# Exploring a nanobody's interface with a DUF2007 protein

The starting nanobody sits against a mostly helical face of its target, a DUF2007 domain-containing protein.

Target sequence: MQMQDENFSVIYSGNIVQVDFIKSVLEGSGIQCVLQDEYLGRMRPYAVPGGIKVLVPNADVDKARRIVEDFIKDSTA

Starting nanobody: QVQLVETGGGLVQAGGSLRLSCVASGGTFRILYSGWFRQAPGKERDFVAGILWRSGSAYYQDSVKGRFTISRDNAKNTVYLQMNSLKPEDTAVYYCKAGILELDEGGTLLVVWGRGTLVTVSS

Predicted starting complex, target first:
């Protein structure tokens, strides 16, 4: 549960559709990606407080955030 | 229901090219993102390329950068994968995937997969 305190940081939180894209792109770019609360988010994506969290190694945070920023800009409705 | 249908797979010699297409149809929807994945025998399904629908921003697995190009045609609800300089290790079933906002009855977010198209690259 405390992965982000040691080696990982949360870089995105969203519903299963949003997280699905982010995870796919990060892993395809060679960035290890861990999801937190995936079970609850998958069953009730709109009802889960905080959404599904995406975590990456601390060394990759800057690279990962640039990808996340592109996604957020594209997803604004 | 939104469905994805891939075409363009086949047999090609190493160094050759193929272009895959994936058409989304069925109902009223907006594509939020799309991508291509591949699965070789005995391996897990791996990300190949992804595209954000509104901006057209594209992302690639490192092993295909410079050889593959993902693109989309908004008017046709179609995503493409241009595969150049193909290698035997590119042999796999290629799957189209999309994140969809289905607009019937107030909007539902869905992840949809195609059935796949086989690409075989001979040496």
């Amino acid at each position: 549960m405390q992965m982000q305190d040691e080696n990982f940081s949360v870089i995105y939180s969203g519903n299963i559709v949003q997280v699905d894209f982010i995870k796919s792109v990060l892993e395809g770019s060679g960035i290890q990606c861990v999801l937190q609360d995936e079970y609850l988010g998958r069953m009730r994506p709109y009802a889960v407080p905080g959404g599904i969290k995406v975590l990456v190694p601390n060394a990759d945070v800057d690279k990962a955030r640039r990808i996340v920023e592109d996604f957020i800009k594209d997803s604004t409705a | 229901q939104v469905q994805l249908v891939e075409t363009g797979g086949g047999l090609v010699q190493a160094g050759g090219s193929l272009r895959l297409s994936c058409v989304a149809s069925g109902g009223t929807f907006r594509i939020l993102y799309s991508g291509w994945f591949r699965q070789a025998p005995g391996k897990e399904r791996d990300f190949v390329a992804g595209i954000l629908w509104r901006s057209g921003s594209a992302y690639y697995q490192d092993s295909v950068k410079g050889r593959f190009t993902i693109s989309r045609d908004n008017a046709k609800n179609t995503v493409y994968l241009q595969m150049n300089s193909l290698k035997p290790e590119d042999t796999a079933v290629y799957y189209c995937k999309a994140g969809i906002l289905e607009l019937d009855e107030g909007g539902t977010l869905l992840v949809v997969w195609g059935r796949g198209t086989l690409v075989t690259v001979s040496s």

Its CDR1 and CDR3 meet target V17 and D20, CDR2 covers the patch around target F21 and D74, and framework residues rest near target S24. Numbering is sequential along each chain and follows no antibody scheme.

All structures and binding changes here come from computation, not measurement. Each mutant is built on the template, the best design so far.

## Y59L and L110M

Nanobody Y59 contacts target F21, V25 and I67 and hydrogen-bonds to D70, while nanobody L110 grazes target V17. What happens when they become leucine and methionine?

Predicted affinity is lower. L59 keeps target F21 and V25 but misses I67 and D70, suggesting that tyrosine's reach matters.

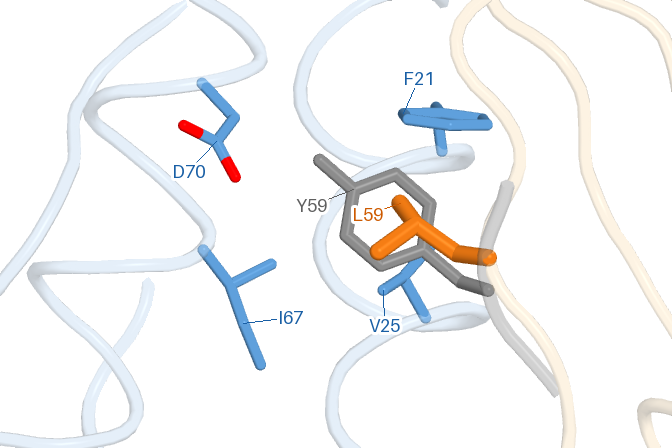
Y59L beside target F21, V25, I67 and D70, with the old side chain gray, the new orange and target residues blue. Only one of the repeated predictions is pictured each time, with dashes for its possible hydrogen bonds; a bond that most other predictions lack is treated as absent in the text.

## Y59A and L109F

What if nanobody Y59 shrinks to alanine while L109, which rests on target V17, grows to phenylalanine?

This mutant comes out far behind in the prediction. F109 adds target Y46, but A59 touches only target V25 and F71. Losing the tyrosine probably outweighs any gain.

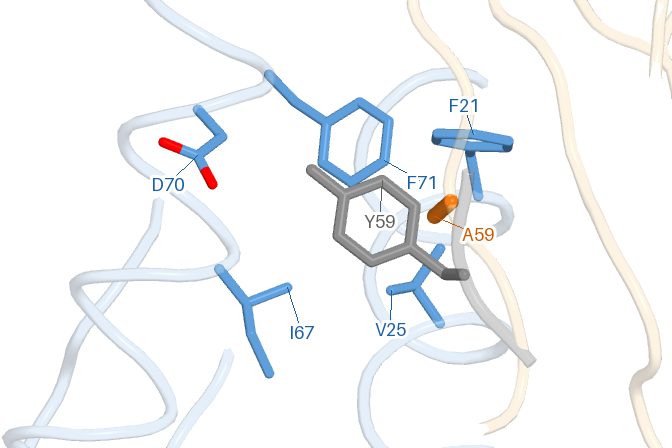
Y59A with target F21, V25, I67, D70 and F71.

## I51Q and G99L

Nanobody I51 and G99 only brush target F21 and V17, respectively. How do glutamine and leucine fare there?

The mutant is far less likely to bind, by the model, and has no reliable placement. Either replacement might disturb the nanobody's own structure.

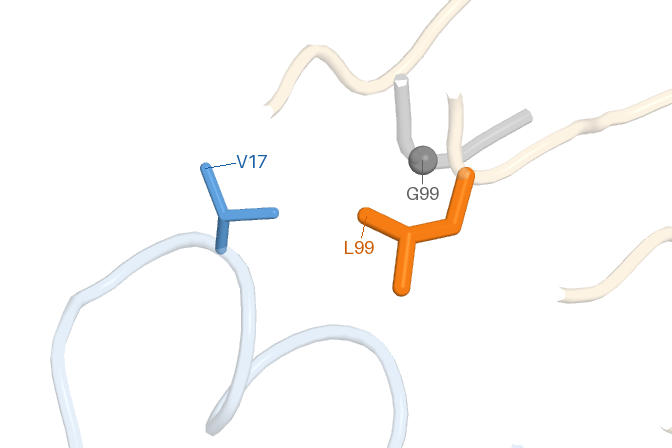
G99L near target V17.

## L52Y and L109W

Nanobody L52 nestles among target F21, D70, F71 and D74, and nanobody L109 meets target V17. What do larger, aromatic residues do?

Predicted binding is weaker. Both keep their partners, with Y52 adding a hydrogen bond to target I67's backbone and W109 reaching target Q18. Nanobody R54 loses its backbone bond to target D74, perhaps because the bulk nudges CDR2.

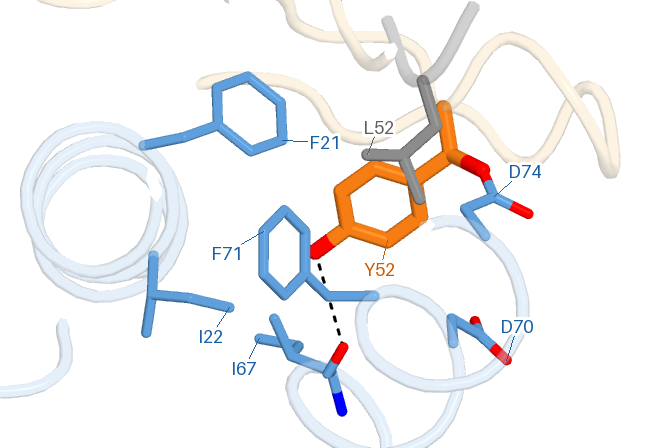
L52Y among target F21, I67, D70, F71 and D74.

## Y33K and Y59N

Nanobody Y33 lies on target V17 and F21, hydrogen-bonding to D20 and V17's backbone. Can lysine replace it while asparagine replaces Y59, another partner of target F21?

Predicted affinity is much lower, and no dependable pose emerges. Removing both rings plausibly leaves the hydrophobic patch poorly covered.

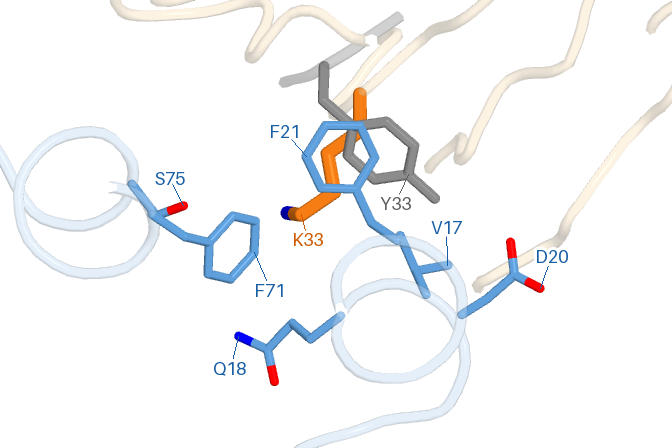
Y33K with target V17, D20, F21 and F71.

## I51L and S55K

Nanobody I51 skims target F21, and nanobody S55 hydrogen-bonds to target D74. What do leucine and lysine bring?

Predicted binding is about the same, so the template stays. K55 bonds to target K73's backbone and nanobody S57 picks up target D74, possibly offsetting the serine's lost bonds.

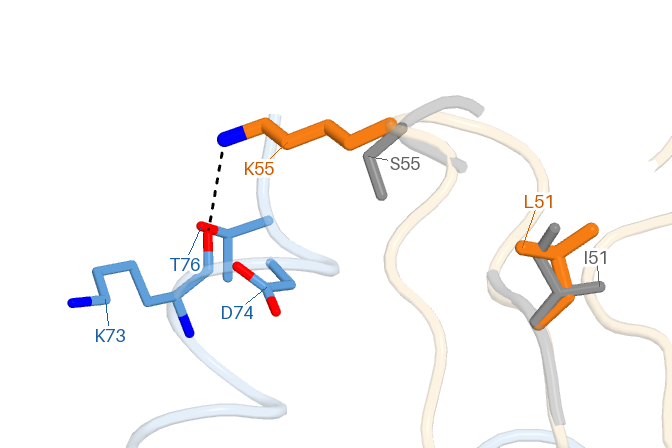
S55K and I51L with target K73, D74 and T76, the old binder overlaid on the new pose.

## K97P and L109N

Nanobody K97 forms a salt bridge with target D20. What if it becomes proline while L109, on target V17, becomes asparagine?

This is expected to be a much weaker binder. The pose shifts, P97 meets target V17, and N109 finds no steady partner. Proline may distort the base of CDR3 besides removing the bridge, though neither replacement is tested alone.

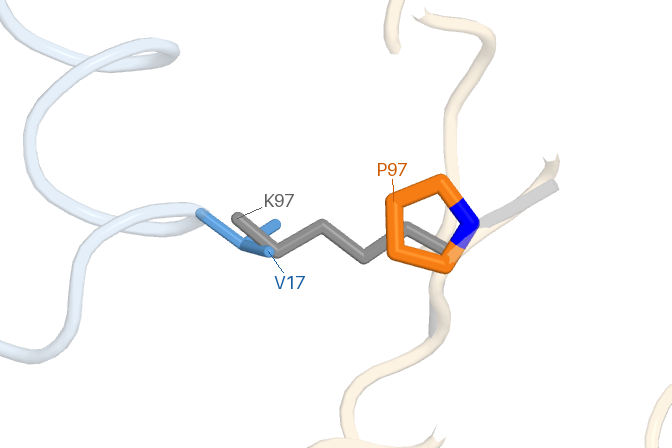
K97P near target V17, the old binder overlaid on the new pose.

## Y33F and S34Y

What follows if nanobody Y33 drops the hydroxyl that bonds to target V17 and D20, while S34, at the fringe of target F21, becomes tyrosine?

The prediction comes out level, and the template is retained. F33 contacts target V17, F21 and F71, while nanobody Y34 stays peripheral. The hydroxyl appears dispensable.

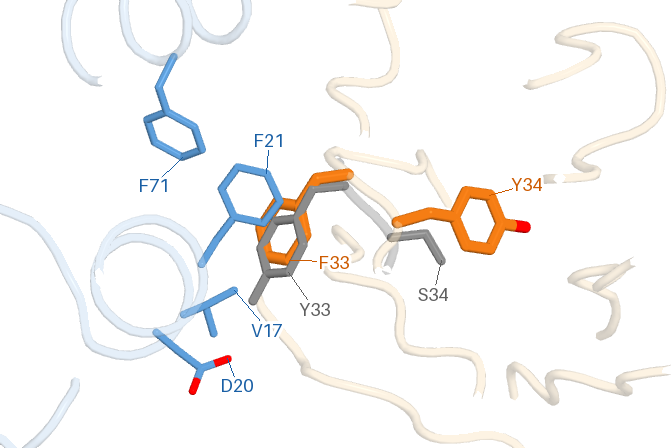
Y33F and S34Y with target V17, D20, F21 and F71.

## R54K and L109I

Nanobody R54 hydrogen-bonds to target D74 and T76's backbone, and nanobody L109 touches target V17. How do their close relatives lysine and isoleucine compare?

They come out behind in the prediction. I109 keeps its contact, but K54 has no lasting hold on the target, the likelier cause.

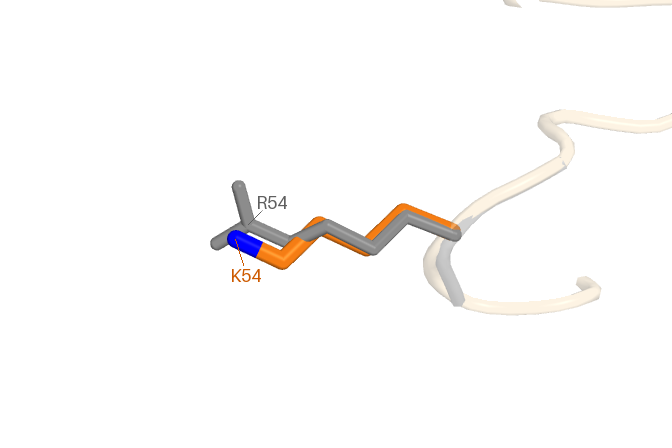
R54K, the old binder overlaid on the new pose, with no target residue close enough to draw.

## Y59P and G99A

Suppose nanobody Y59, spanning target F21, V25, I67 and D70, becomes proline, and nanobody G99, near target V17, becomes alanine. What results?

Predicted binding is far weaker. A99 remains marginal, and P59 retains only target F21 and V25. Proline lacks tyrosine's reach and may also strain the strand.

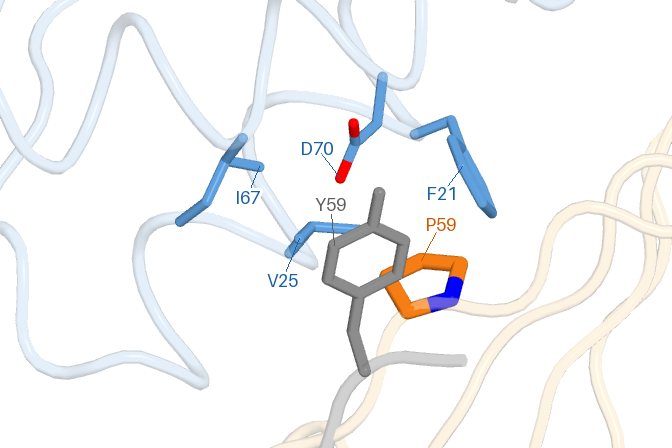
Y59P beside target F21, V25, I67 and D70.

## I51N and Y59D

Nanobody I51 borders target F21, and nanobody Y59 bonds to target D70. What about asparagine and aspartate?

By the model, binding is far less likely, with no convincing pose. Aspartate could repel target D70, and asparagine could unsettle the nanobody's internal packing.

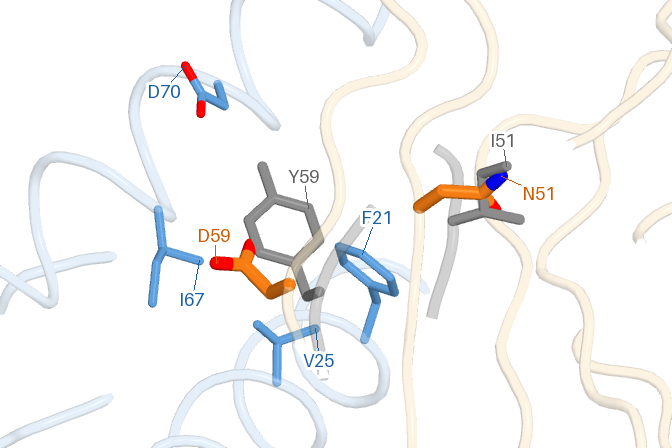
Y59D and I51N with target F21, V25, I67 and D70.

## S57I and V111D

Nanobody S57 has no steady target partner, while V111 rests against target V17 and D20. What do isoleucine and aspartate do?

Predicted affinity is higher, and this mutant becomes the template. I57 now leans on target D70, which may help. D111 keeps target V17 but sits near the like-charged D20, and nanobody K97 loses its salt bridge, so the contacts only partly explain the gain.

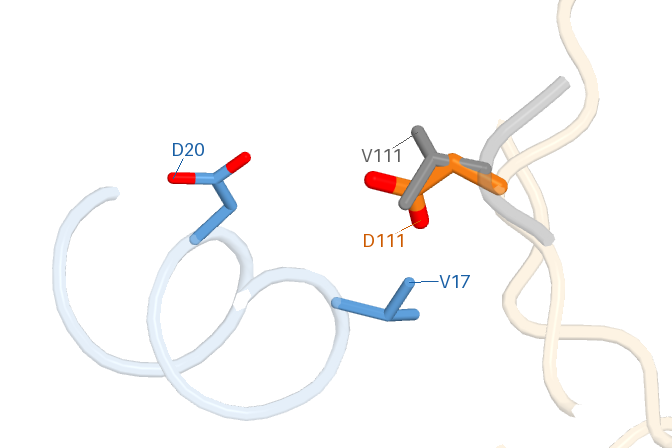
V111D beside target V17 and D20.

## L52F and S55M

Nanobody L52 sits by target F21 and F71, and nanobody S55 bonds to target D74. Do phenylalanine and methionine make a difference?

Predicted affinity is essentially unchanged, and neither is kept. F52 has leucine's partners. M55 keeps its backbone bond and trades a side-chain bond for packing against target K73 and D74, perhaps an even exchange.

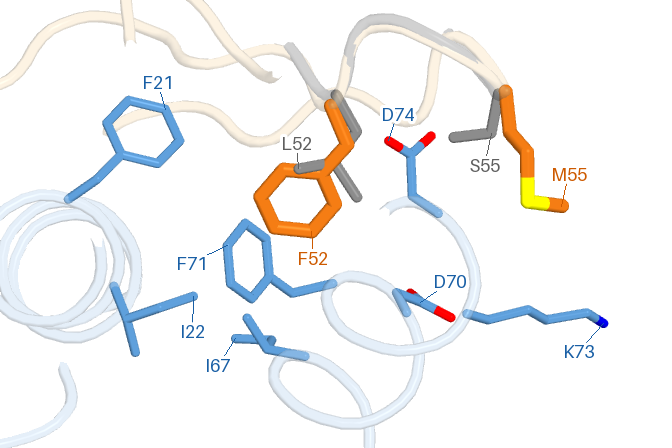
L52F and S55M with target F21, D70, F71, K73 and D74.

## Y33T and L109E

The template's Y33 now touches target F21 and F71, and its L109 touches target V17 and Q18. How do threonine and glutamate fare?

This mutant comes out ahead in the prediction and takes over as template. T33 holds both target rings with less bulk, while E109 swaps packing for a hydrogen bond to target N15. Either could account for the gain.

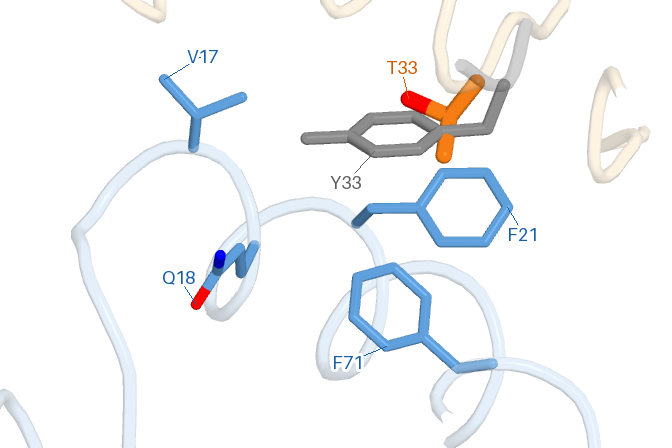
Y33T with target V17, Q18, F21 and F71.

## L52F and L110V

What if phenylalanine again replaces nanobody L52, beside target F21 and F71, while valine replaces nanobody L110, at the edge of target V17?

Predicted binding is weaker. The contacts are unchanged and do not explain why.

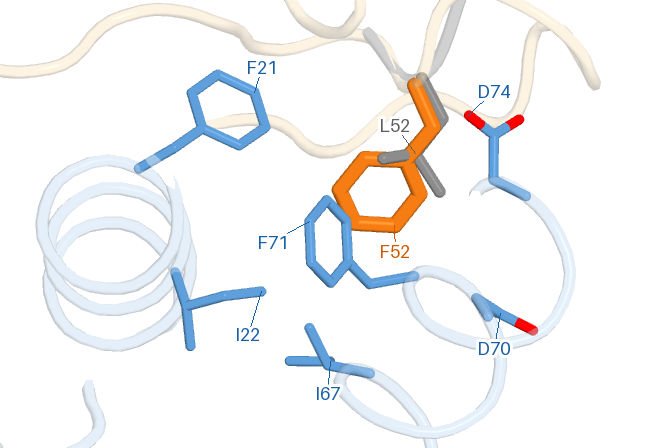
L52F among target F21, D70, F71 and D74.

## I51V and L110F

Nanobody I51 and L110 scarcely reach target F21 and V17. What do valine and phenylalanine change?

Expected affinity is about equal, leaving the template in place. Both remain peripheral, and valine probably preserves the hydrophobic packing at position 51.

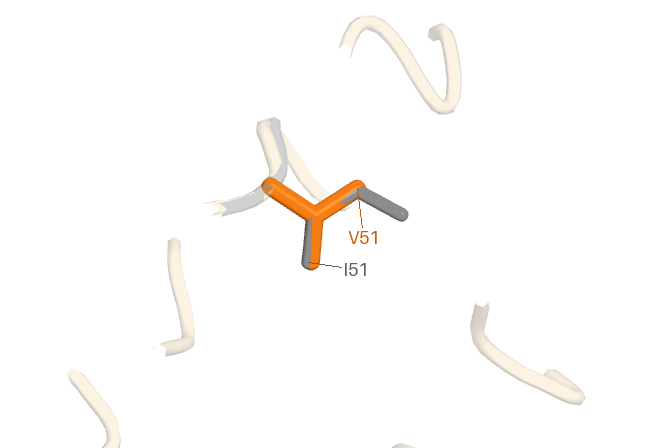
I51V, with no target residue close enough to draw.

## Y59Q and L110Y

The template's Y59 contacts target V25 and I67 and bonds to D70. Can glutamine stand in while nanobody L110, grazing target V17, becomes tyrosine?

The result is expected to be a far weaker binder. Y110 stays marginal and Q59 keeps only target V25, again pointing to the loss of Y59.

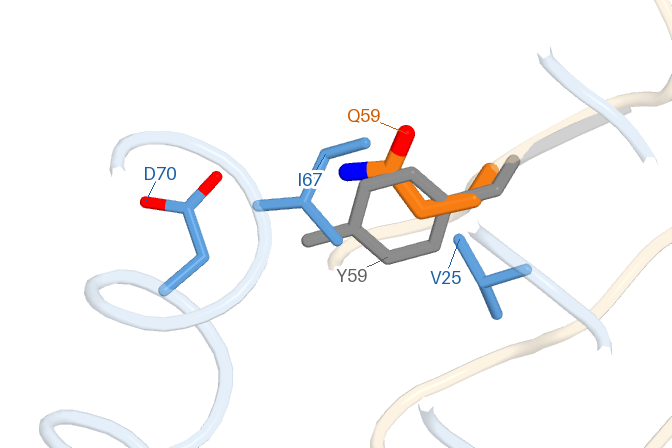
Y59Q beside target V25, I67 and D70.

## T33F and R54N

Nanobody T33 meets target F21 and F71, and nanobody R54 holds target D74 and A77. What happens with phenylalanine and asparagine?

Predicted binding holds steady, and the template remains. F33 adds target V17. N54 gives up target A77 but, unlike the earlier lysine, still bonds to D74, which may be what counts.

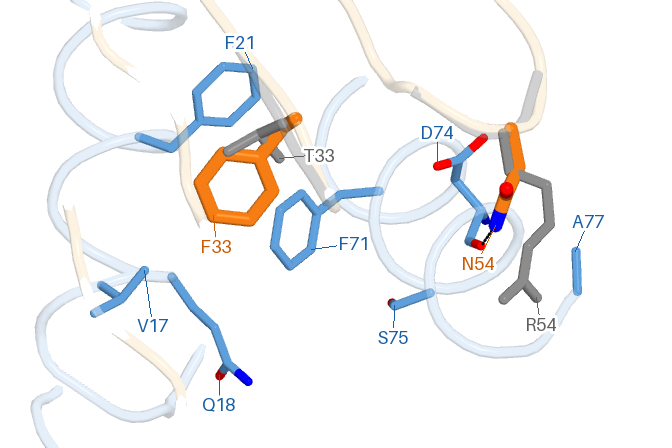
R54N and T33F with target V17, F21, F71, D74 and A77.

## The final design and what the target favors

The best design carries Y33T, S57I, L109E and V111D. Its modelled interface is confident, and its predicted binding is far stronger than the starting nanobody's.

Final sequence: QVQLVETGGGLVQAGGSLRLSCVASGGTFRILTSGWFRQAPGKERDFVAGILWRSGIAYYQDSVKGRFTISRDNAKNTVYLQMNSLKPEDTAVYYCKAGILELDEGGTELDVWGRGTLVTVSS

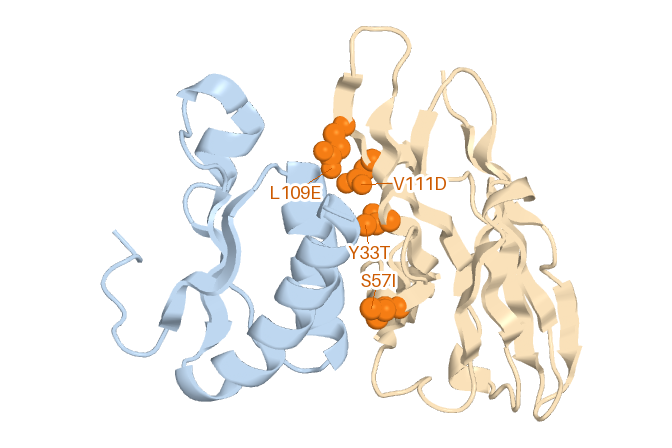
The whole final complex, target pale blue and binder pale orange, with side chains that differ from the start as orange spheres.

The predictions favor tyrosine at nanobody position 59, with its ring on target V25 and I67 and its hydroxyl at D70. Every mutant lacking it falls behind, though each carries another replacement too. They also favor leucine at nanobody 52 against target F21 and F71, and a residue at nanobody 54 that bonds to target D74, as arginine and asparagine do. Framework F37, F47 and D62 contact the target's S24–G28 stretch but are untested.

Nanobody position 33 suits threonine or an aromatic ring against target F21. The predicted gains arrive in pairs, T33 with E109 and I57 with D111, so those are best carried together.

The predictions argue for keeping nanobody 51 hydrophobic and against proline at 59 or 97. More tentatively, they discourage lysine at 33 or 54, larger residues at 99, and bulky aromatics at 109.